The binder covers a largely hydrophobic helix, a neighbouring strand and nearby loops on its target, a glycosyltransferase family 2 protein from Bacteroidaceae.

Target sequence, possibly one domain of the protein: MNKKLVSIIMPVYQAEKFLCDTINSVLAQTYSNWELILVDDGSTDSSGEICDTYARKDNRIKVVHQLNAGQASARNSGMDLAKGDYIGFLDNDDFYYPDTVRILVIFLTILKIYT

Starting minibinder, 76 residues: PLHSLTVKVKDKKEIYEMILNAAKKFRASKKLPKSVEELELNEVFVFEDEDGNKFYVKLVSDKPIEAFIQLNRKRR

Every structure and outcome here reflects a computed view of the interface, not a lab result. Each candidate makes substitutions in the parent sequence, the best binder design so far.

## Candidate 1

Problem: Are Val7→Met and Phe26→Met a help, a hindrance, or neither for binding?

Solution: A large predicted hindrance. In the parent sequence, strand residue Val7 rests against the target's Tyr86 and Leu108, and loop residue Phe26 against its Phe107 and Ile110. With flexible methionines replacing a compact branch and a flat ring, no reliable binding arrangement emerges. Either substitution could be responsible.

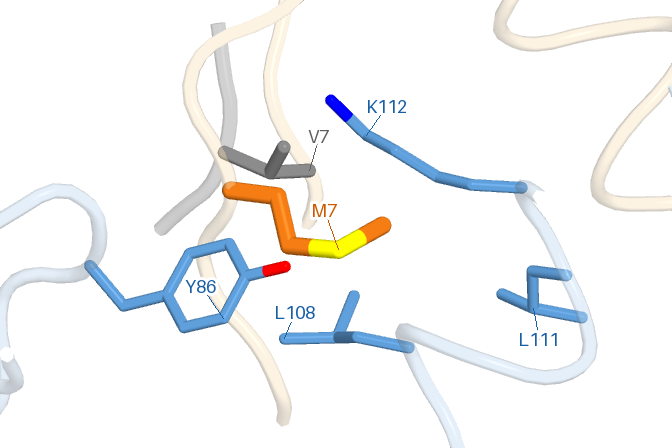
Val7→Met overlaid on the earlier pose, with the old side chain gray, the new one orange, and target Tyr86, Leu108, Leu111 and Lys112 blue. Only one of the repeated predictions is pictured each time, with dashes for its possible hydrogen bonds; the text follows the consensus of the predictions, so the two can differ.

## Candidate 2

Problem: Where does Phe55→His land relative to the parent sequence?

Solution: Far below it in the prediction. Phe55, on the binder's third strand, lies against target Ile103 and Phe107, whereas the candidate cannot be placed with confidence. Histidine keeps a ring, but one probably too small and polar for this greasy patch.

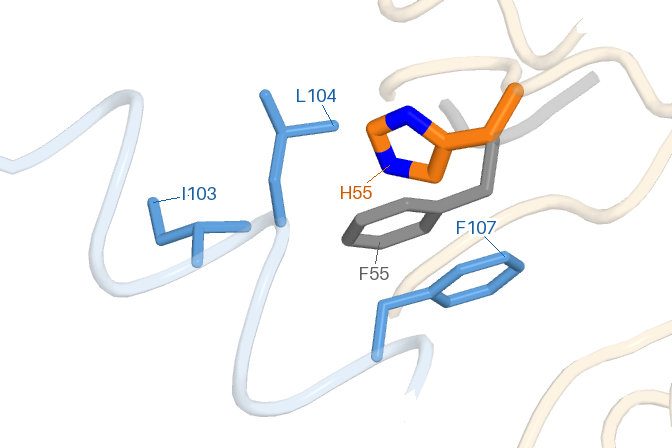
Phe55→His beside target Ile103, Leu104 and Phe107.

## Candidate 3

Problem: How would Met18→Glu and Phe26→Met change the interaction?

Solution: They are predicted to weaken it greatly, leaving no dependable pose. Met18, in the binder's helix, normally touches target Leu111, where a charge seems ill suited. The binder also gives up its ring against target Phe107 and Ile110, so the blame cannot be divided.

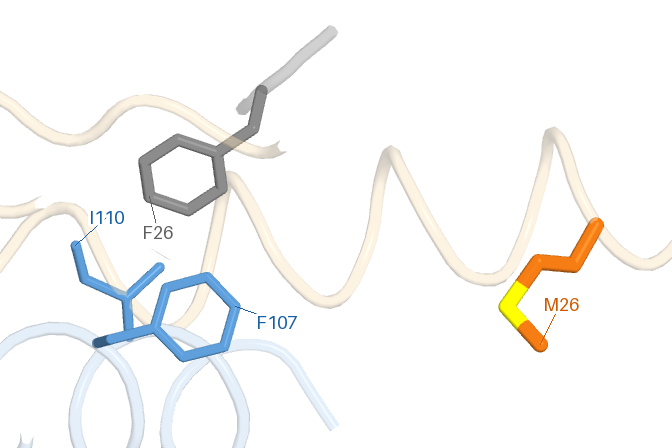
Phe26→Met overlaid on the earlier pose, with target Phe107 and Ile110.

## Candidate 4

Problem: Should Ser4→Glu with Phe47→Leu bind worse than the parent sequence?

Solution: Yes, far worse as modelled, with no convincing placement. Binder Ser4, on the first strand, only grazes target Ile87, Gly88 and Leu104, while Phe47, on the binder's second strand, meets target Phe107. Added charge near nonpolar residues, lost ring-to-ring packing, or both may account for the drop.

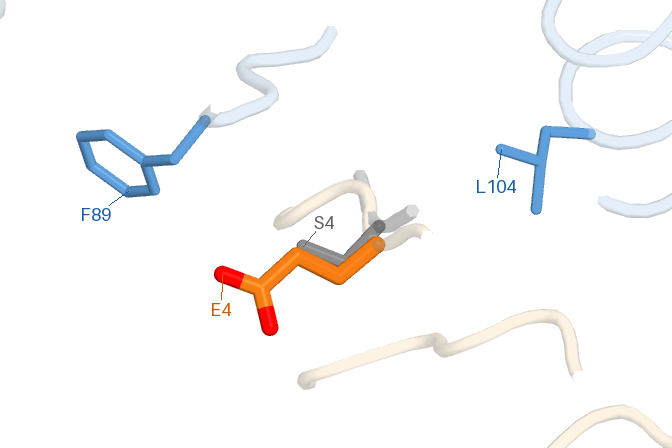
Ser4→Glu beside target Phe89 and Leu104.

## Candidate 5

Problem: Is the Thr6→Asp candidate likely to gain or lose affinity?

Solution: It is predicted to lose a great deal. Binder Thr6 pairs with the target's strand through a backbone hydrogen bond to its Ile87. Aspartate could offer the same backbone atoms, yet the pose becomes uncertain, perhaps because it is charged and a poor strand former.

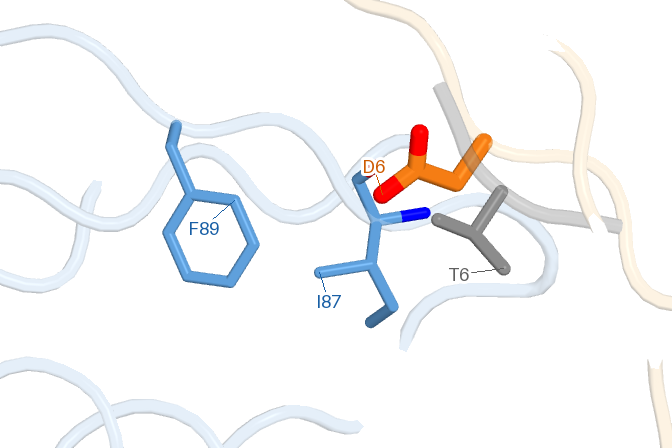
Thr6→Asp overlaid on the earlier pose, with target Ile87 and Phe89.

## Candidate 6

Problem: What is the verdict on Glu17→Gln with Ala23→Gly: help, hindrance, or neither?

Solution: A large predicted help, and this becomes the parent sequence. Neither helix position has a steady target contact beforehand. Now binder Gln17 brushes target Tyr114, binder Gly23 still has no steady partner, and binder Met18 gains packing against target Lys112. These modest changes do not fully explain so large a gain or show which substitution matters.

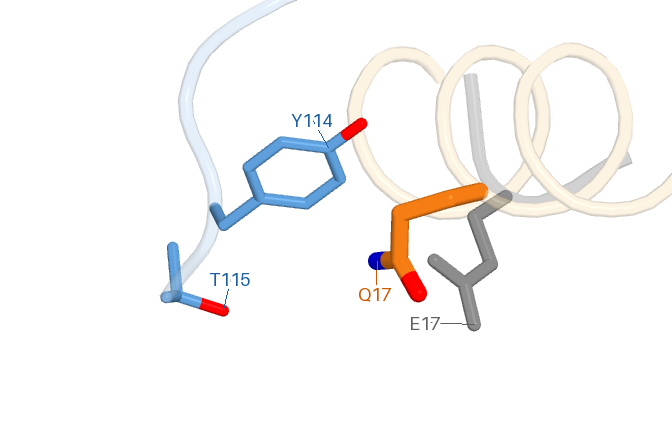
Glu17→Gln beside target Tyr114 and Thr115.

## Candidate 7

Problem: Where does Thr6→Ile stand against the parent sequence?

Solution: Below it in predicted binding. The backbone bond to target Ile87 survives. Binder His3 and Val7 pick up contacts with target Tyr97 and Leu108, respectively, while binder Met18 loses target Lys112. Isoleucine generally suits strands, and this mixed exchange offers no clear reason for the decline.

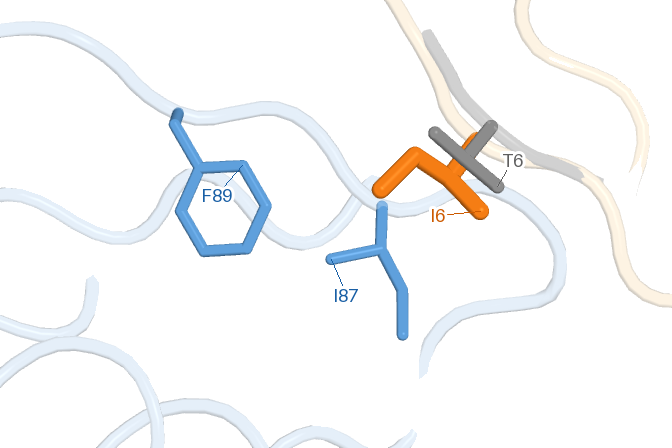
Thr6→Ile beside target Ile87 and Phe89.

## Candidate 8

Problem: What would Asn21→Gln and Lys24→Thr do to the interaction?

Solution: They are expected to weaken it sharply. Asn21, in the binder's helix, nestles against target Leu111 and hydrogen-bonds to its backbone. The longer glutamine meets target Tyr114 instead, and binder Met18 loses target Lys112. Binder position 24 makes no steady contact either way. Asparagine's shorter reach may matter, though neither substitution is tested alone.

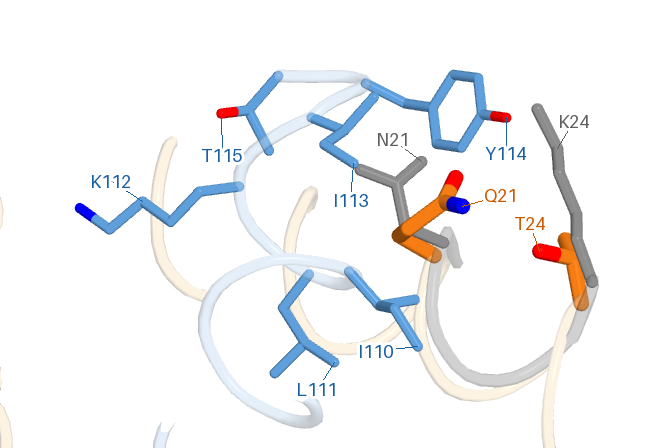
Asn21→Gln and Lys24→Thr beside target residues Ile110 through Thr115.

## Candidate 9

Problem: Should Ala67→Val with Ile69→Leu bind less well than the parent sequence?

Solution: No, it is predicted to bind better, and both are carried forward. On the binder's fourth strand, Val67 reaches target Leu104, Phe107 and Leu108, where alanine has no steady contact. Binder position 69 shifts from target Phe107 and Leu108 to Thr100, Ile103 and Leu104. Together they cover more of the hydrophobic helix, a plausible source of the gain.

Elsewhere, binder His3 gains a hydrogen bond to target Asp94, binder Leu71 trades target Ile103 and Leu104 for Tyr97, and binder Arg73 loses its salt bridge to target Asp99.

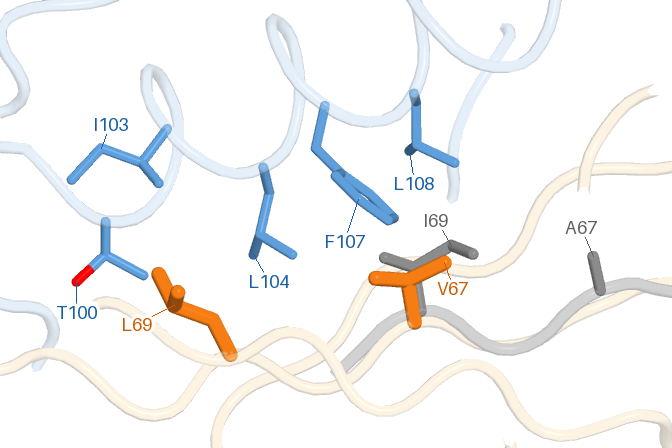
Ala67→Val and Ile69→Leu, with the old binder overlaid on the new pose, beside target Thr100, Ile103, Leu104, Phe107 and Leu108.

## Candidate 10

Problem: Do Ala22→Ser and Leu71→Tyr help binding, hinder it, or neither?

Solution: They hinder it severely in the prediction, and no trustworthy pose remains. In the parent sequence, helix residue Ala22 touches target Leu111 and loop residue Leu71 touches target Tyr97. Serine may be too polar for its spot, or tyrosine too bulky.

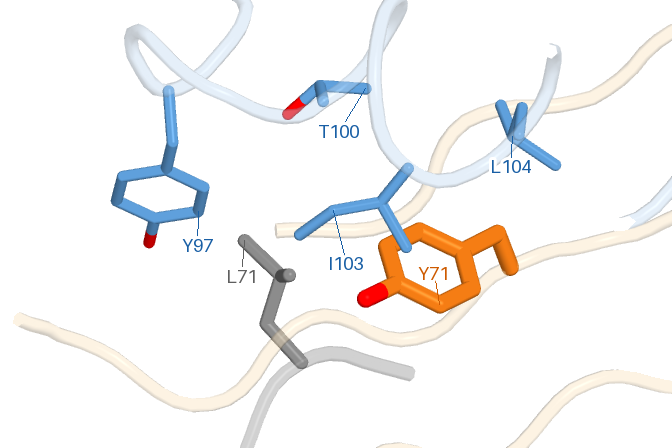
Leu71→Tyr overlaid on the earlier pose, with target Tyr97, Thr100, Ile103 and Leu104.

## Candidate 11

Problem: Where does Met18→His with Arg73→Trp land relative to the parent sequence?

Solution: Far below it, as computed. Binder Met18 lies against target Leu111 and Lys112, and binder loop residue Arg73 against target Tyr97. The candidate has no reliable placement, possibly because one or both rigid rings cannot fit where flexible chains do.

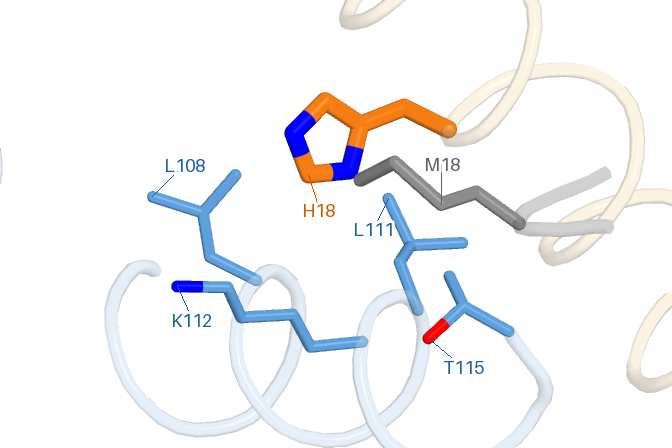
Met18→His beside target Leu108, Leu111, Lys112 and Thr115.

## Candidate 12

Problem: How would Val7→Ala change the interaction?

Solution: It is predicted to strengthen it, and alanine joins the parent sequence. The smaller side chain still touches target Tyr86, and neighbouring binder Lys8 gains a backbone hydrogen bond to target Lys112. Less bulk may let the strand settle closer, consistent with the poor showing of the pair containing Val7→Met.

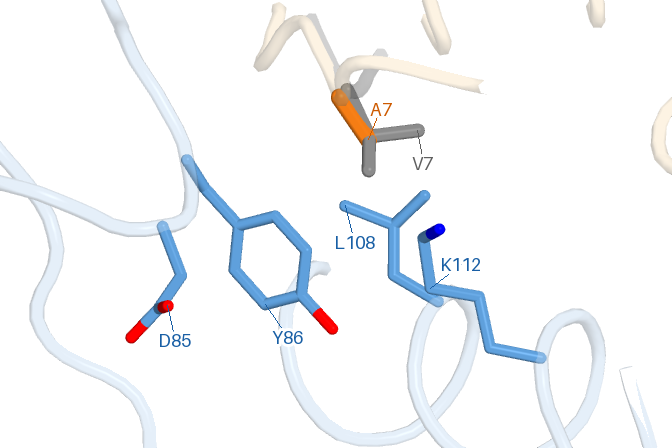
Val7→Ala beside target Asp85, Tyr86, Leu108 and Lys112.

## Candidate 13

Problem: Should Lys25→Asn with Phe55→His bind worse than the parent sequence?

Solution: Yes, much worse by prediction. Binder helix position 25 stays on target Ile110, while binder His55 keeps target Phe107 but loses Ile103. Binder His3 loses its bond to target Asp94, and binder Leu5 leaves target Val6 and Leu108. New packing by binder Leu69 and Leu71 on the target helix does not compensate. Histidine is the likelier culprit, given its earlier result alone.

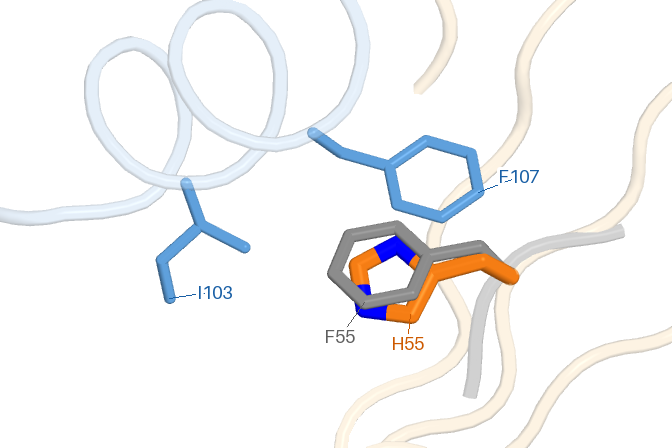
Phe55→His beside target Ile103 and Phe107.

## Candidate 14

Problem: Is affinity likely to rise or fall with Glu14→Tyr?

Solution: Predicted affinity falls steeply. Glu14, in the binder's helix, forms a salt bridge with target Lys112 and both touches and hydrogen-bonds to target Thr115. Bulky, neutral tyrosine cannot supply that charge pairing, which may be why the candidate finds no settled position.

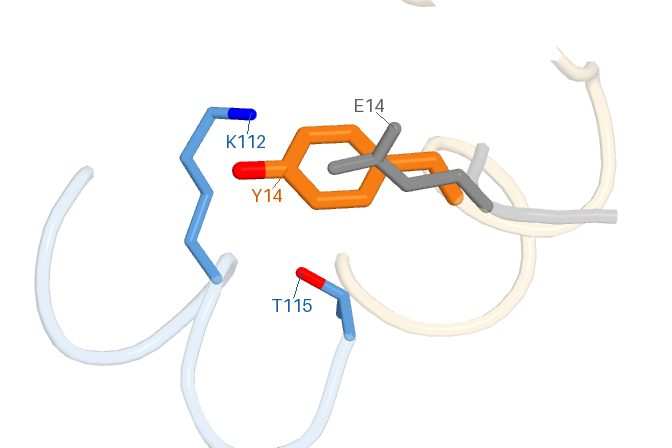
Glu14→Tyr overlaid on the earlier pose, with target Lys112 and Thr115.

## Candidate 15

Problem: Are Thr6→Ile and Pro64→Ser a help, a hindrance, or neither?

Solution: A predicted help, and both enter the parent sequence. Binder Ile6 keeps the backbone pairing with target Ile87, giving up threonine's additional hydrogen bond there and gaining nonpolar contact with target Phe89. Position 64, on the binder's fourth strand, has no steady contact before or after. Since Thr6→Ile alone fares worse in an earlier design, the gain may depend on Pro64→Ser or on the intervening substitutions.

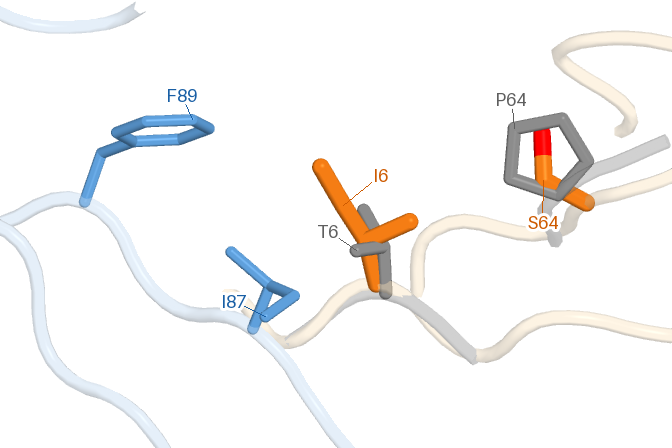
Thr6→Ile and Pro64→Ser, with target Ile87 and Phe89.

## Candidate 16

Problem: Where does Gln17→Lys stand against the parent sequence?

Solution: On par in the prediction, so the parent sequence stays. Both side chains lean on target Thr115, suggesting that either long polar residue serves at this helix position.

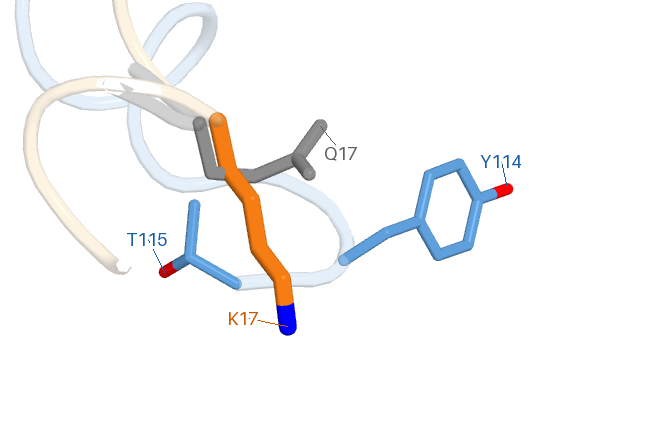
Gln17→Lys beside target Tyr114 and Thr115.

## Candidate 17

Problem: How would Lys25→Asn alone affect the interaction?

Solution: The prediction is essentially unchanged, and the substitution is not kept. Asparagine preserves the contact with target Ile110, while binder Arg76 loses a salt bridge to target Asp99 at little apparent cost. This further implicates histidine in the earlier pairing with Phe55→His.

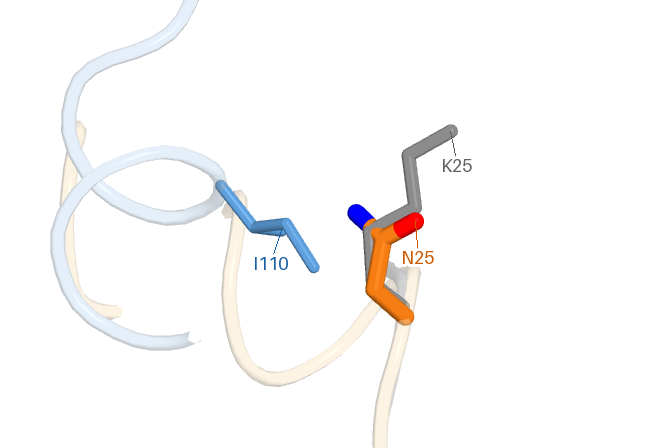
Lys25→Asn beside target Ile110.

## Candidate 18

Problem: Should Asn53→Met with Arg73→Phe bind worse than the parent sequence?

Solution: Yes, it is predicted to bind worse and is set aside. On the binder's third strand, Met53 packs against target Ile103, which asparagine only skims, and binder Phe73 retains target Tyr97. However, binder His3, Ala22 and Phe47 lose packing against target Asp94, Leu111 and Phe107, respectively. Those scattered losses may outweigh the local gain.

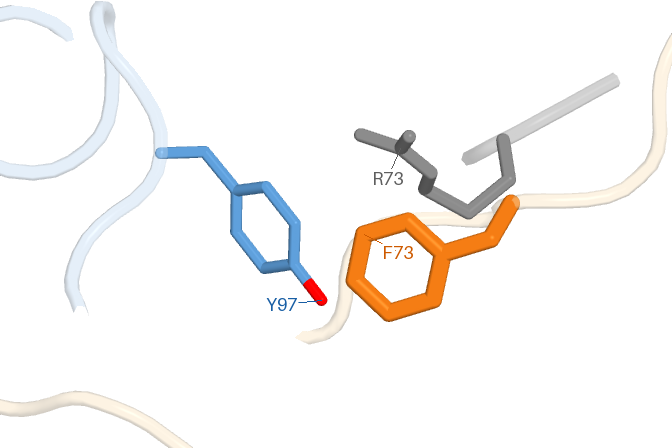
Arg73→Phe beside target Tyr97.

## What the target wants

The best design overall carries Thr6→Ile, Val7→Ala, Glu17→Gln, Ala23→Gly, Pro64→Ser, Ala67→Val and Ile69→Leu. It is predicted to bind far better than the start, with a confidently modelled interface.

Final sequence: PLHSLIAKVKDKKEIYQMILNAGKKFRASKKLPKSVEELELNEVFVFEDEDGNKFYVKLVSDKSIEVFLQLNRKRR

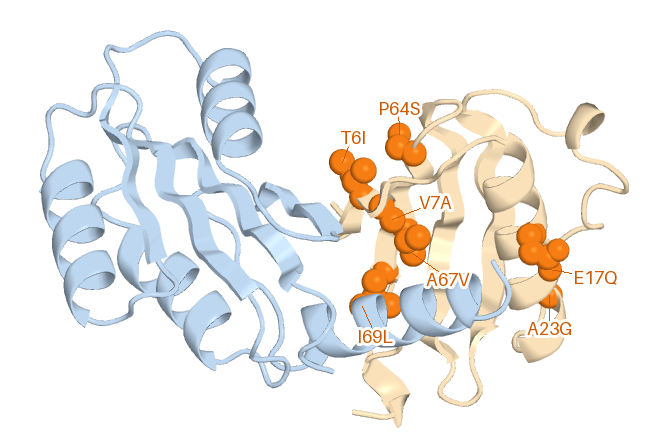
The final complex, with the target pale blue, the binder pale orange and side chains that differ from the start as orange spheres.

The predictions favor broad hydrophobic coverage of the target helix. Binder Phe26, Phe47, Phe55, Val57 and Val67 gather around target Phe107, with binder Leu69 extending the patch one way and binder Met18 and Ala22 covering target Leu111 the other way. The case for phenylalanine is clearest at binder position 55, since positions 26 and 47 change only alongside other substitutions.

Along the target strand, they favor backbone pairing from a branched residue at binder position 6, flanked by nonpolar Leu5 and a small Ala7. Around the edges, they favor well-matched polar groups: binder His3 bonding to target Asp94 and the Phe95 backbone, acidic binder Glu14 facing target Lys112, and binder Asn21 reaching the backbone of target Leu111. Binder position 17 accepts glutamine or lysine, and position 25 lysine or asparagine.

In the binder, the predictions disfavor aspartate at 6, tyrosine at 14 and histidine at 55. Less directly, paired substitutions argue against adding polarity to the hydrophobic face or placing aromatic rings at loop positions 71 and 73.